# Fitting a minibinder to ribosome-binding factor A

This site on ribosome-binding factor A, from the Parcubacteria group, poses a mixed chemical problem. A strand edge offers backbone hydrogen bonds beside nonpolar side chains, while charged helices and loops surround it. A binder must cover the greasy parts without stranding polar groups away from water.

Target sequence: MPSELRREKIENLLREELAKILDRDIEFPGRTIVTVTRVKSSVDGHYANAYVSILGADPAGALAALKKTIYHIQKSVNKKIRIRPVPRIAFKIDAEEFNRERVEKRIAVLKRKGEL

Starting design, a 94-residue minibinder: MSEEEKLSKKIKKEIKKILGIDVSNLRINEKKKKNGAKQWMLKAKDDDGVYKFIFTTDGKDPEEDLDELAKLVAKELKKQKKRKKEEEEEEEEQ

The predicted pose of the binder on its target:
């Protein structure tokens, strides 16, 4: 199986499983929508960024809830995912999507040192 | 029919009406006993993909909660569809 296709399957699996885990185990603040929008796994499969979009009244509170429970979330992923290696999950805010990827590619090298 | 099932049907109807998408799964969890707050997970599907939303209400105004849910889901769907379209364009450029 081509490595790109395998990685896409893993990323989709993680997106699905993370959404279930978040719904089951995390209390998010009121009037707030949380979505796991995409997962990007490293080429070697040891790391994965799970991007979340948070809209509504309290985005900071929702992010805090994710950070507070990251150990539990990782344990749940480790139990559910049978592939090796099991990636270490980091949550990232999915920034404004319009132009995001184009801007991130061109500016990420320049802006990373001051922002994220 | 339970109150959760009635609410679930109403939400699916409104989302379909407003956004034209089918919600294939909606789960409502009542995690707070003190103030009636609810957390909803929606699974919606269209030709472009499968979407999952986690939405929490404070339970103060059910009609406003539904309106806000629909607005937020619409906003998030628009954002995700735009990102997917931009990714396709970047692949063609490369």

Every structure and outcome here is computed, and no binding has been measured. The binder's third strand pairs with the target's Arg31 to Val34 stretch, with the binder's second helix alongside. Each round edits the running best, initially the starting design, and edits are discarded unless described as kept.

## The binder's strands and second helix

Round 1. Are W40Y and R83H together positive, negative or null for affinity?

Result: Negative, most likely. Binder position 40, in the second strand, only grazes target Asp23 with either ring. In the helix, His83 removes a like-charge approach to target Arg38 but finds no steady partner. Binder Lys31 and Gln39 lose hydrogen bonds to the target backbone, which may outweigh that relief.

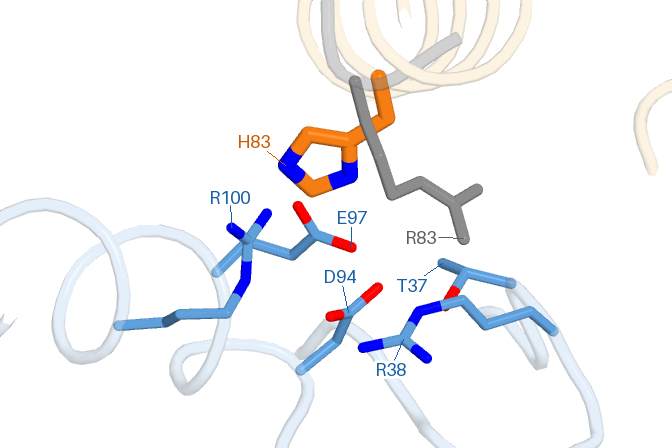
R83H near target Arg38 and Asp94, with the old side chain gray, the new one orange and target residues blue. In every panel, a dashed line is a polar contact in that particular model; the description keeps to bonds found in a majority of the models.

Round 2. Would you expect L72M with E86R to help the binder engage the target?

Result: No, they should hinder engagement. In the helix, Met72 rests on target Ile33 and Leu55, as leucine does. Arg86 gains a salt bridge to target Glu97 but sits near positively charged Arg100, and binder Glu76 loses contact with target Thr35. Either edit could be responsible.

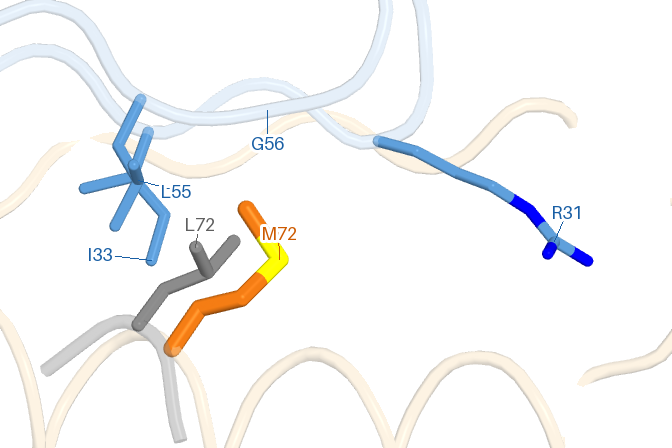
L72M beside target Ile33 and Leu55.

Round 3. Briefly: F55N plus E76Y, and binding?

Result: They are predicted to impair it severely. Beforehand, the binder's third-strand Phe55 lies against target Arg31 and Ile33, while Glu76 touches target Thr35 and hydrogen-bonds to Ser53. The edited binder cannot be placed reliably, so its contacts are unknown.

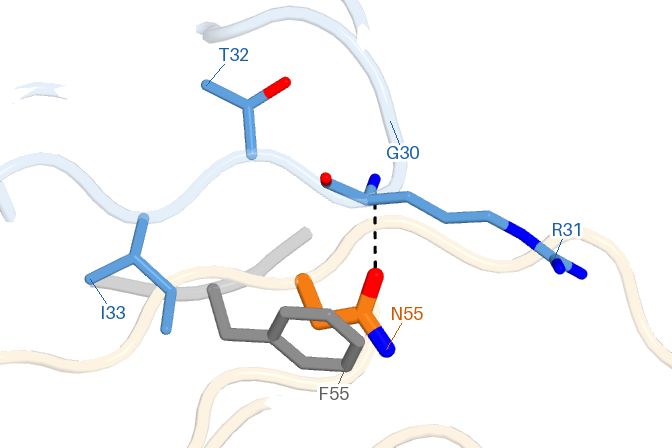
F55N with target Arg31, Thr32 and Ile33.

Round 4. How would F53L change engagement with the target?

Result: It is expected to weaken engagement. The binder's third-strand Phe53 spans target Ile33 and Thr35, whereas leucine reaches only Ile33. The broad ring probably covers this strand face better.

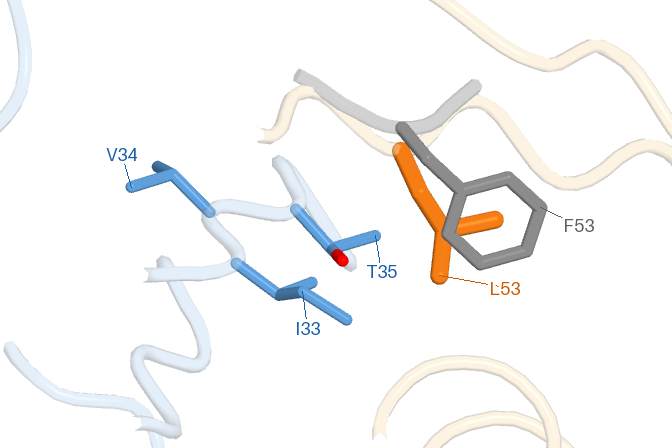
F53L against target Ile33, Val34 and Thr35.

## Along the second helix

Round 5. Is E93Q positive, negative or null for affinity?

Result: Null, most likely. Neither side chain holds a steady target contact at the binder's tail, so this charge seems dispensable.

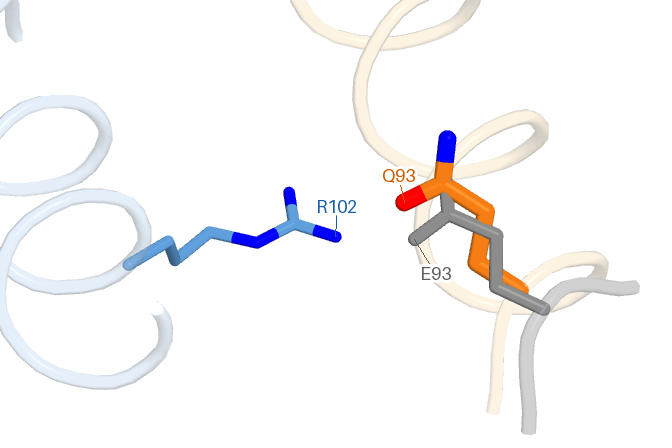
E93Q with target Arg102.

Round 6. Would you expect E76G to help the binder engage?

Result: No, it should hinder engagement greatly. Glycine gives up the hydrogen bond to target Ser53 and the packing on Thr35, and merely brushes target Leu55. Those losses plausibly explain the drop, though glycine may also loosen the helix.

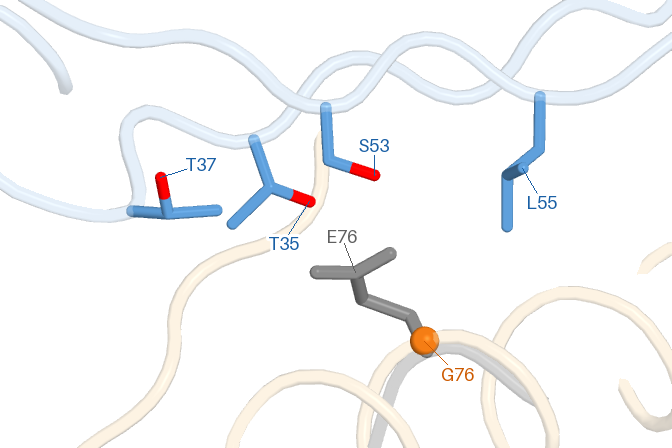
E76G near target Thr35, Ser53 and Leu55.

Round 7. Briefly: L72K and binding?

Result: It is predicted to impair binding sharply. Lysine keeps leucine's contact with target Ile33 but loses target Leu55. Although binder Leu69 now touches Ile33, a charge probably suits this nonpolar patch poorly.

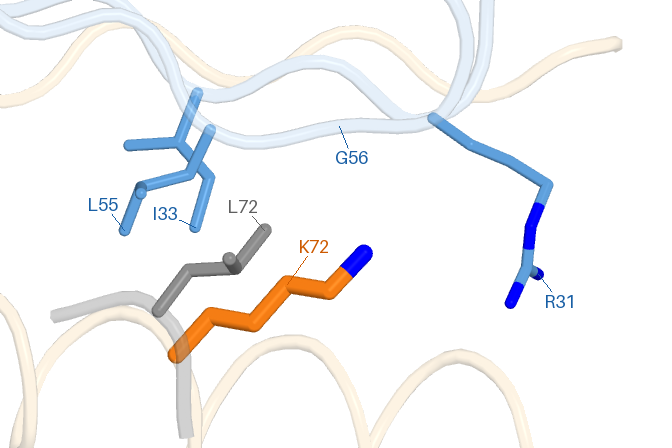
L72K beside target Ile33 and Leu55.

Round 8. How would K82F with E90A change engagement?

Result: They are expected to weaken it. Neither helix position has a steady target partner before or after. Binder Glu68 slips off target Arg31, but the contacts offer no clear explanation.

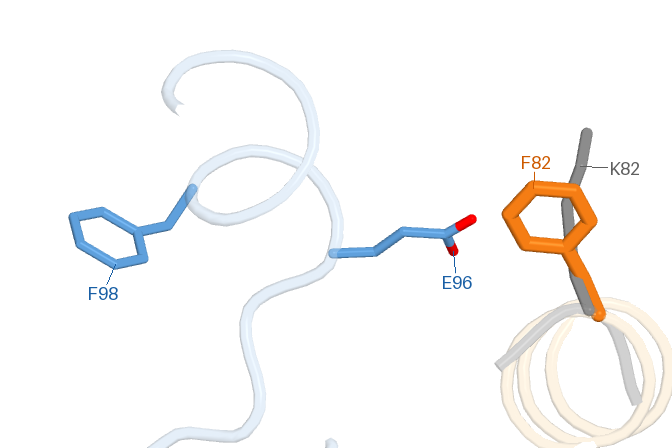
K82F with target Glu96 and Phe98.

## The third strand and its neighbors

Round 9. Are W40F and K52Q together positive, negative or null for affinity?

Result: Positive, most likely, and both are kept in the new running best. Phe40 loses tryptophan's faint contact with target Asp23. Third-strand Gln52 still lies against target Glu16 and Ala19, without lysine's salt bridge to Glu16. That bridge appears unnecessary, perhaps because target Arg15 and Lys20 make the neighborhood partly positive, but neither edit can be credited alone.

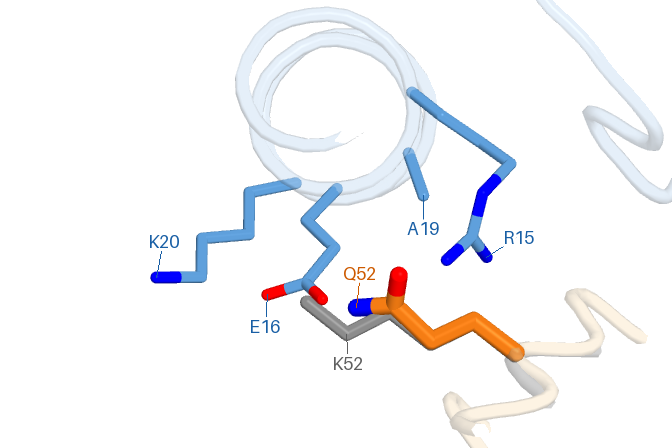
K52Q facing target Arg15, Glu16, Ala19 and Lys20.

Round 10. Would you expect F55Y with L72F to help the binder engage?

Result: No, predicted engagement seems unaffected. Binder position 55 goes from touching target Arg31, Thr32 and Ile33 to touching only Ile33. Phe72 keeps Ile33 and trades target Gly56 for Thr35, Ser53 and Leu55. Gains and losses may cancel.

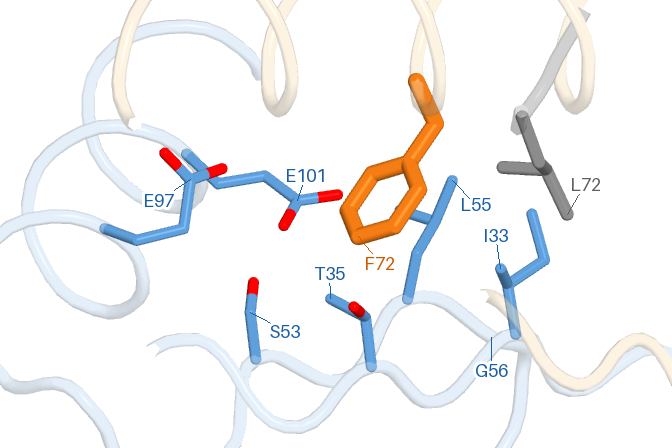
L72F among target Ile33, Thr35, Ser53 and Leu55.

Round 11. Briefly: F55L plus D61E, and binding?

Result: They are predicted to improve it, and both are kept in the running best. Binder Leu55 retains target Ile33 but releases Arg31 and Thr32, while loop position 61 has no steady contact either way. Binder Asp65 and Leu69 now pack against target Arg31, so the smaller side chain may let the helix settle differently.

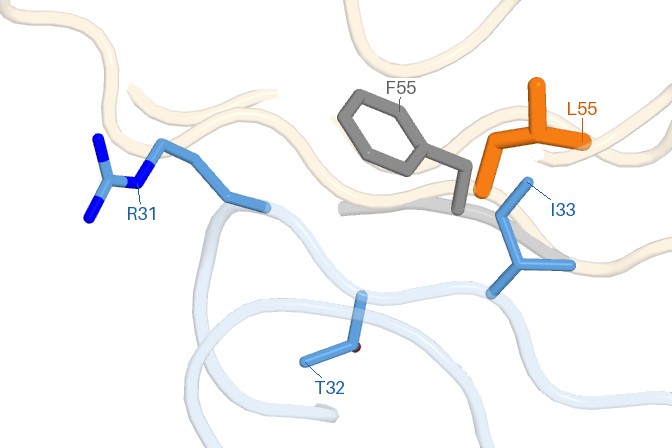
F55L beside target Arg31, Thr32 and Ile33.

Round 12. How would Q52K with L55F change engagement?

Result: They are expected to weaken it greatly. Both restore starting residues. Lys52 only skims target Glu16 and Ala19, where glutamine packs, and forms no salt bridge. Phe55, like leucine, touches just target Ile33. Binder Val50 loses its backbone hydrogen bond to target Arg15, suggesting that this end of the strand shifts.

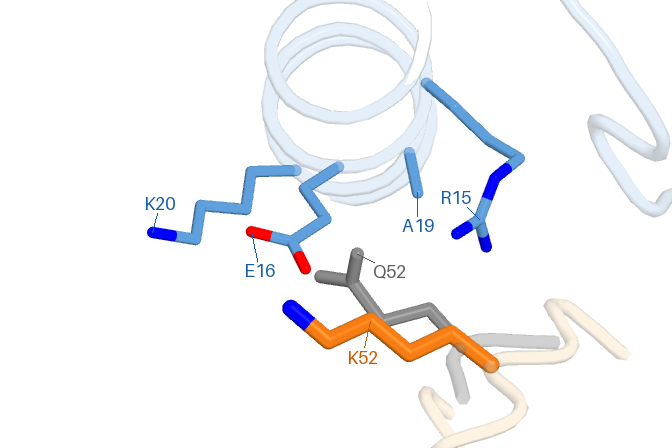
Q52K facing target Glu16, Ala19 and Lys20.

Round 13. Are L55F and D58P together positive, negative or null for affinity?

Result: Strongly negative, most likely. Phe55 again adds nothing beyond target Ile33. In the loop, Pro58 still touches target Arg31 but cannot make aspartate's salt bridge. Binder Ile54 loses packing on target Val34, and Thr56 on Pro29 and Gly30, despite new hydrogen bonds from Thr56. L55F features in both this drop and the previous one, but is never tested alone.

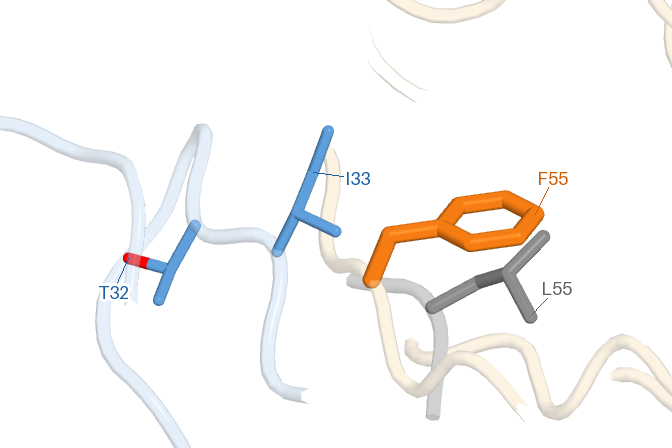
L55F next to target Thr32 and Ile33.

## The target's loop and flanking surfaces

Round 14. Would you expect A37M to help the binder engage?

Result: Yes, it should help, and it is kept in the running best. In the second strand, alanine has no steady contact, and methionine only lightly touches target Phe28 and Gly30. The benefit may be indirect: binder Asn35 gains a backbone hydrogen bond to target Glu27, Lys33 bonds to the backbone of Arg24, and Lys31 exchanges backbone bonds for a salt bridge to Asp23.

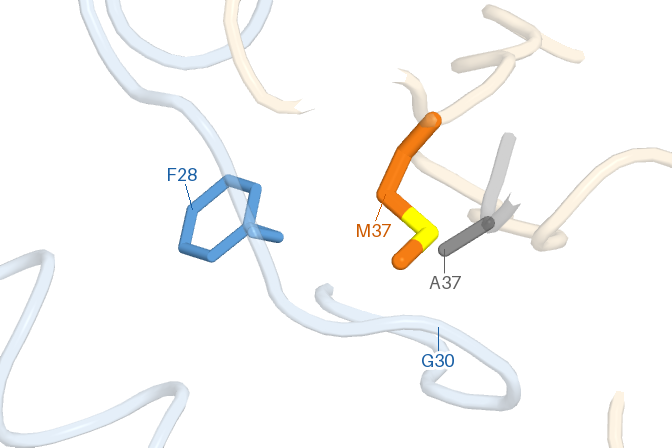
A37M near target Phe28 and Gly30.

Round 15. Briefly: N35L plus Q52T, and binding?

Result: They are predicted to impair it badly. In the binder's loop, Asn35 hydrogen-bonds to target Glu27 and the backbone of Phe28, whereas leucine holds no steady contact. The shorter Thr52 keeps target Ala19 but loses Glu16. Binder Lys31 also loses its salt bridge, and Lys33 its backbone bonds. Both edits may contribute.

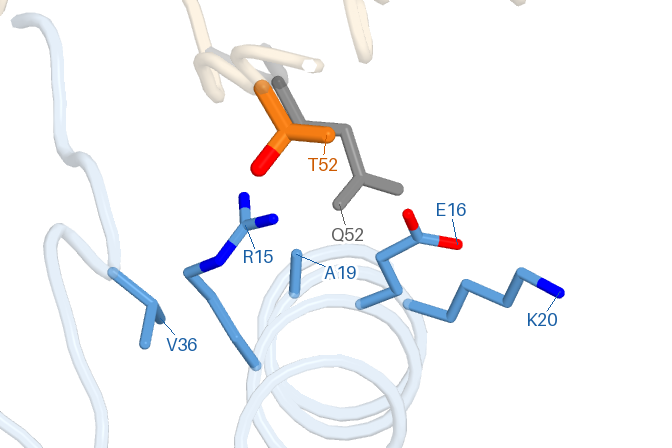
Q52T facing target Glu16 and Ala19.

Round 16. How would M37S with E76F change engagement?

Result: They are expected to weaken it greatly. Ser37 loses methionine's light touch on the target loop. Phe76 keeps target Leu55 and adds Ile33, but cannot hydrogen-bond to Ser53. The Lys31 salt bridge and Lys33 backbone bonds disappear here too, and the blame cannot be apportioned.

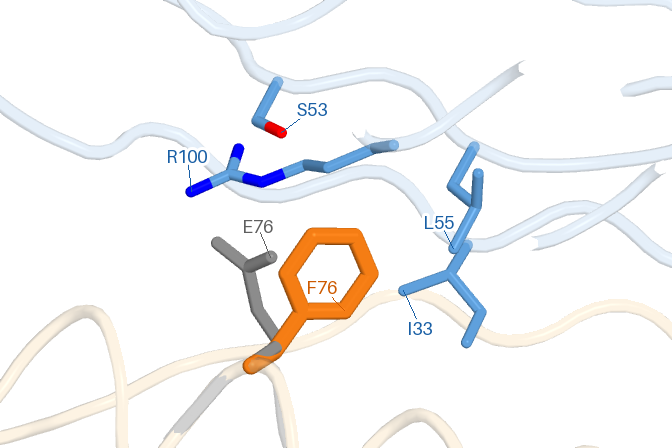
E76F near target Ile33, Ser53 and Leu55, with the old binder laid onto the new pose.

## The whole interface

The overall best design comes from round 14 and carries A37M, W40F, K52Q, F55L and D61E. It is predicted to bind far better than the start, with a confidently modelled interface.

Final sequence: MSEEEKLSKKIKKEIKKILGIDVSNLRINEKKKKNGMKQFMLKAKDDDGVYQFILTTDGKEPEEDLDELAKLVAKELKKQKKRKKEEEEEEEEQ

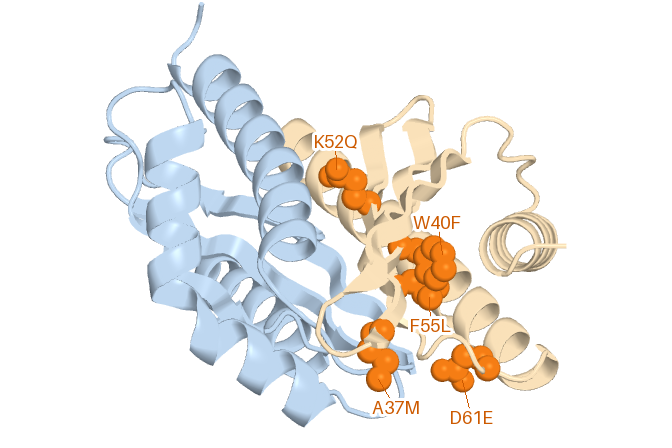
The final complex, with the target pale blue, the binder pale orange and side chains that differ from the start as orange spheres.

The predictions favor a binder strand whose Ile54 and Thr56 pair with the backbone of target Val34, Arg31 and Thr32. Target Ile33 wants nonpolar cover, from a ring at binder position 53, leucine at 55 and a hydrophobic residue at 72. Target Ser53 appears to want a hydrogen-bond partner such as Glu76, while binder Asp65 supplies a countercharge for target Arg31.

Toward the target's helix and loop, the favored design has neutral Gln52 against Glu16 and Ala19, Met37 near Phe28, and polar Lys31, Lys33, Asn35 and Gln39 along the stretch from Asp23 to Phe28. The predictions argue against lysine at binder position 72, glycine at 76 and shrinking Phe53 to leucine. Less certainly, since these come only in pairs, they disfavor aromatics at 76, proline at 58, leucine at 35 and a return to phenylalanine at 55.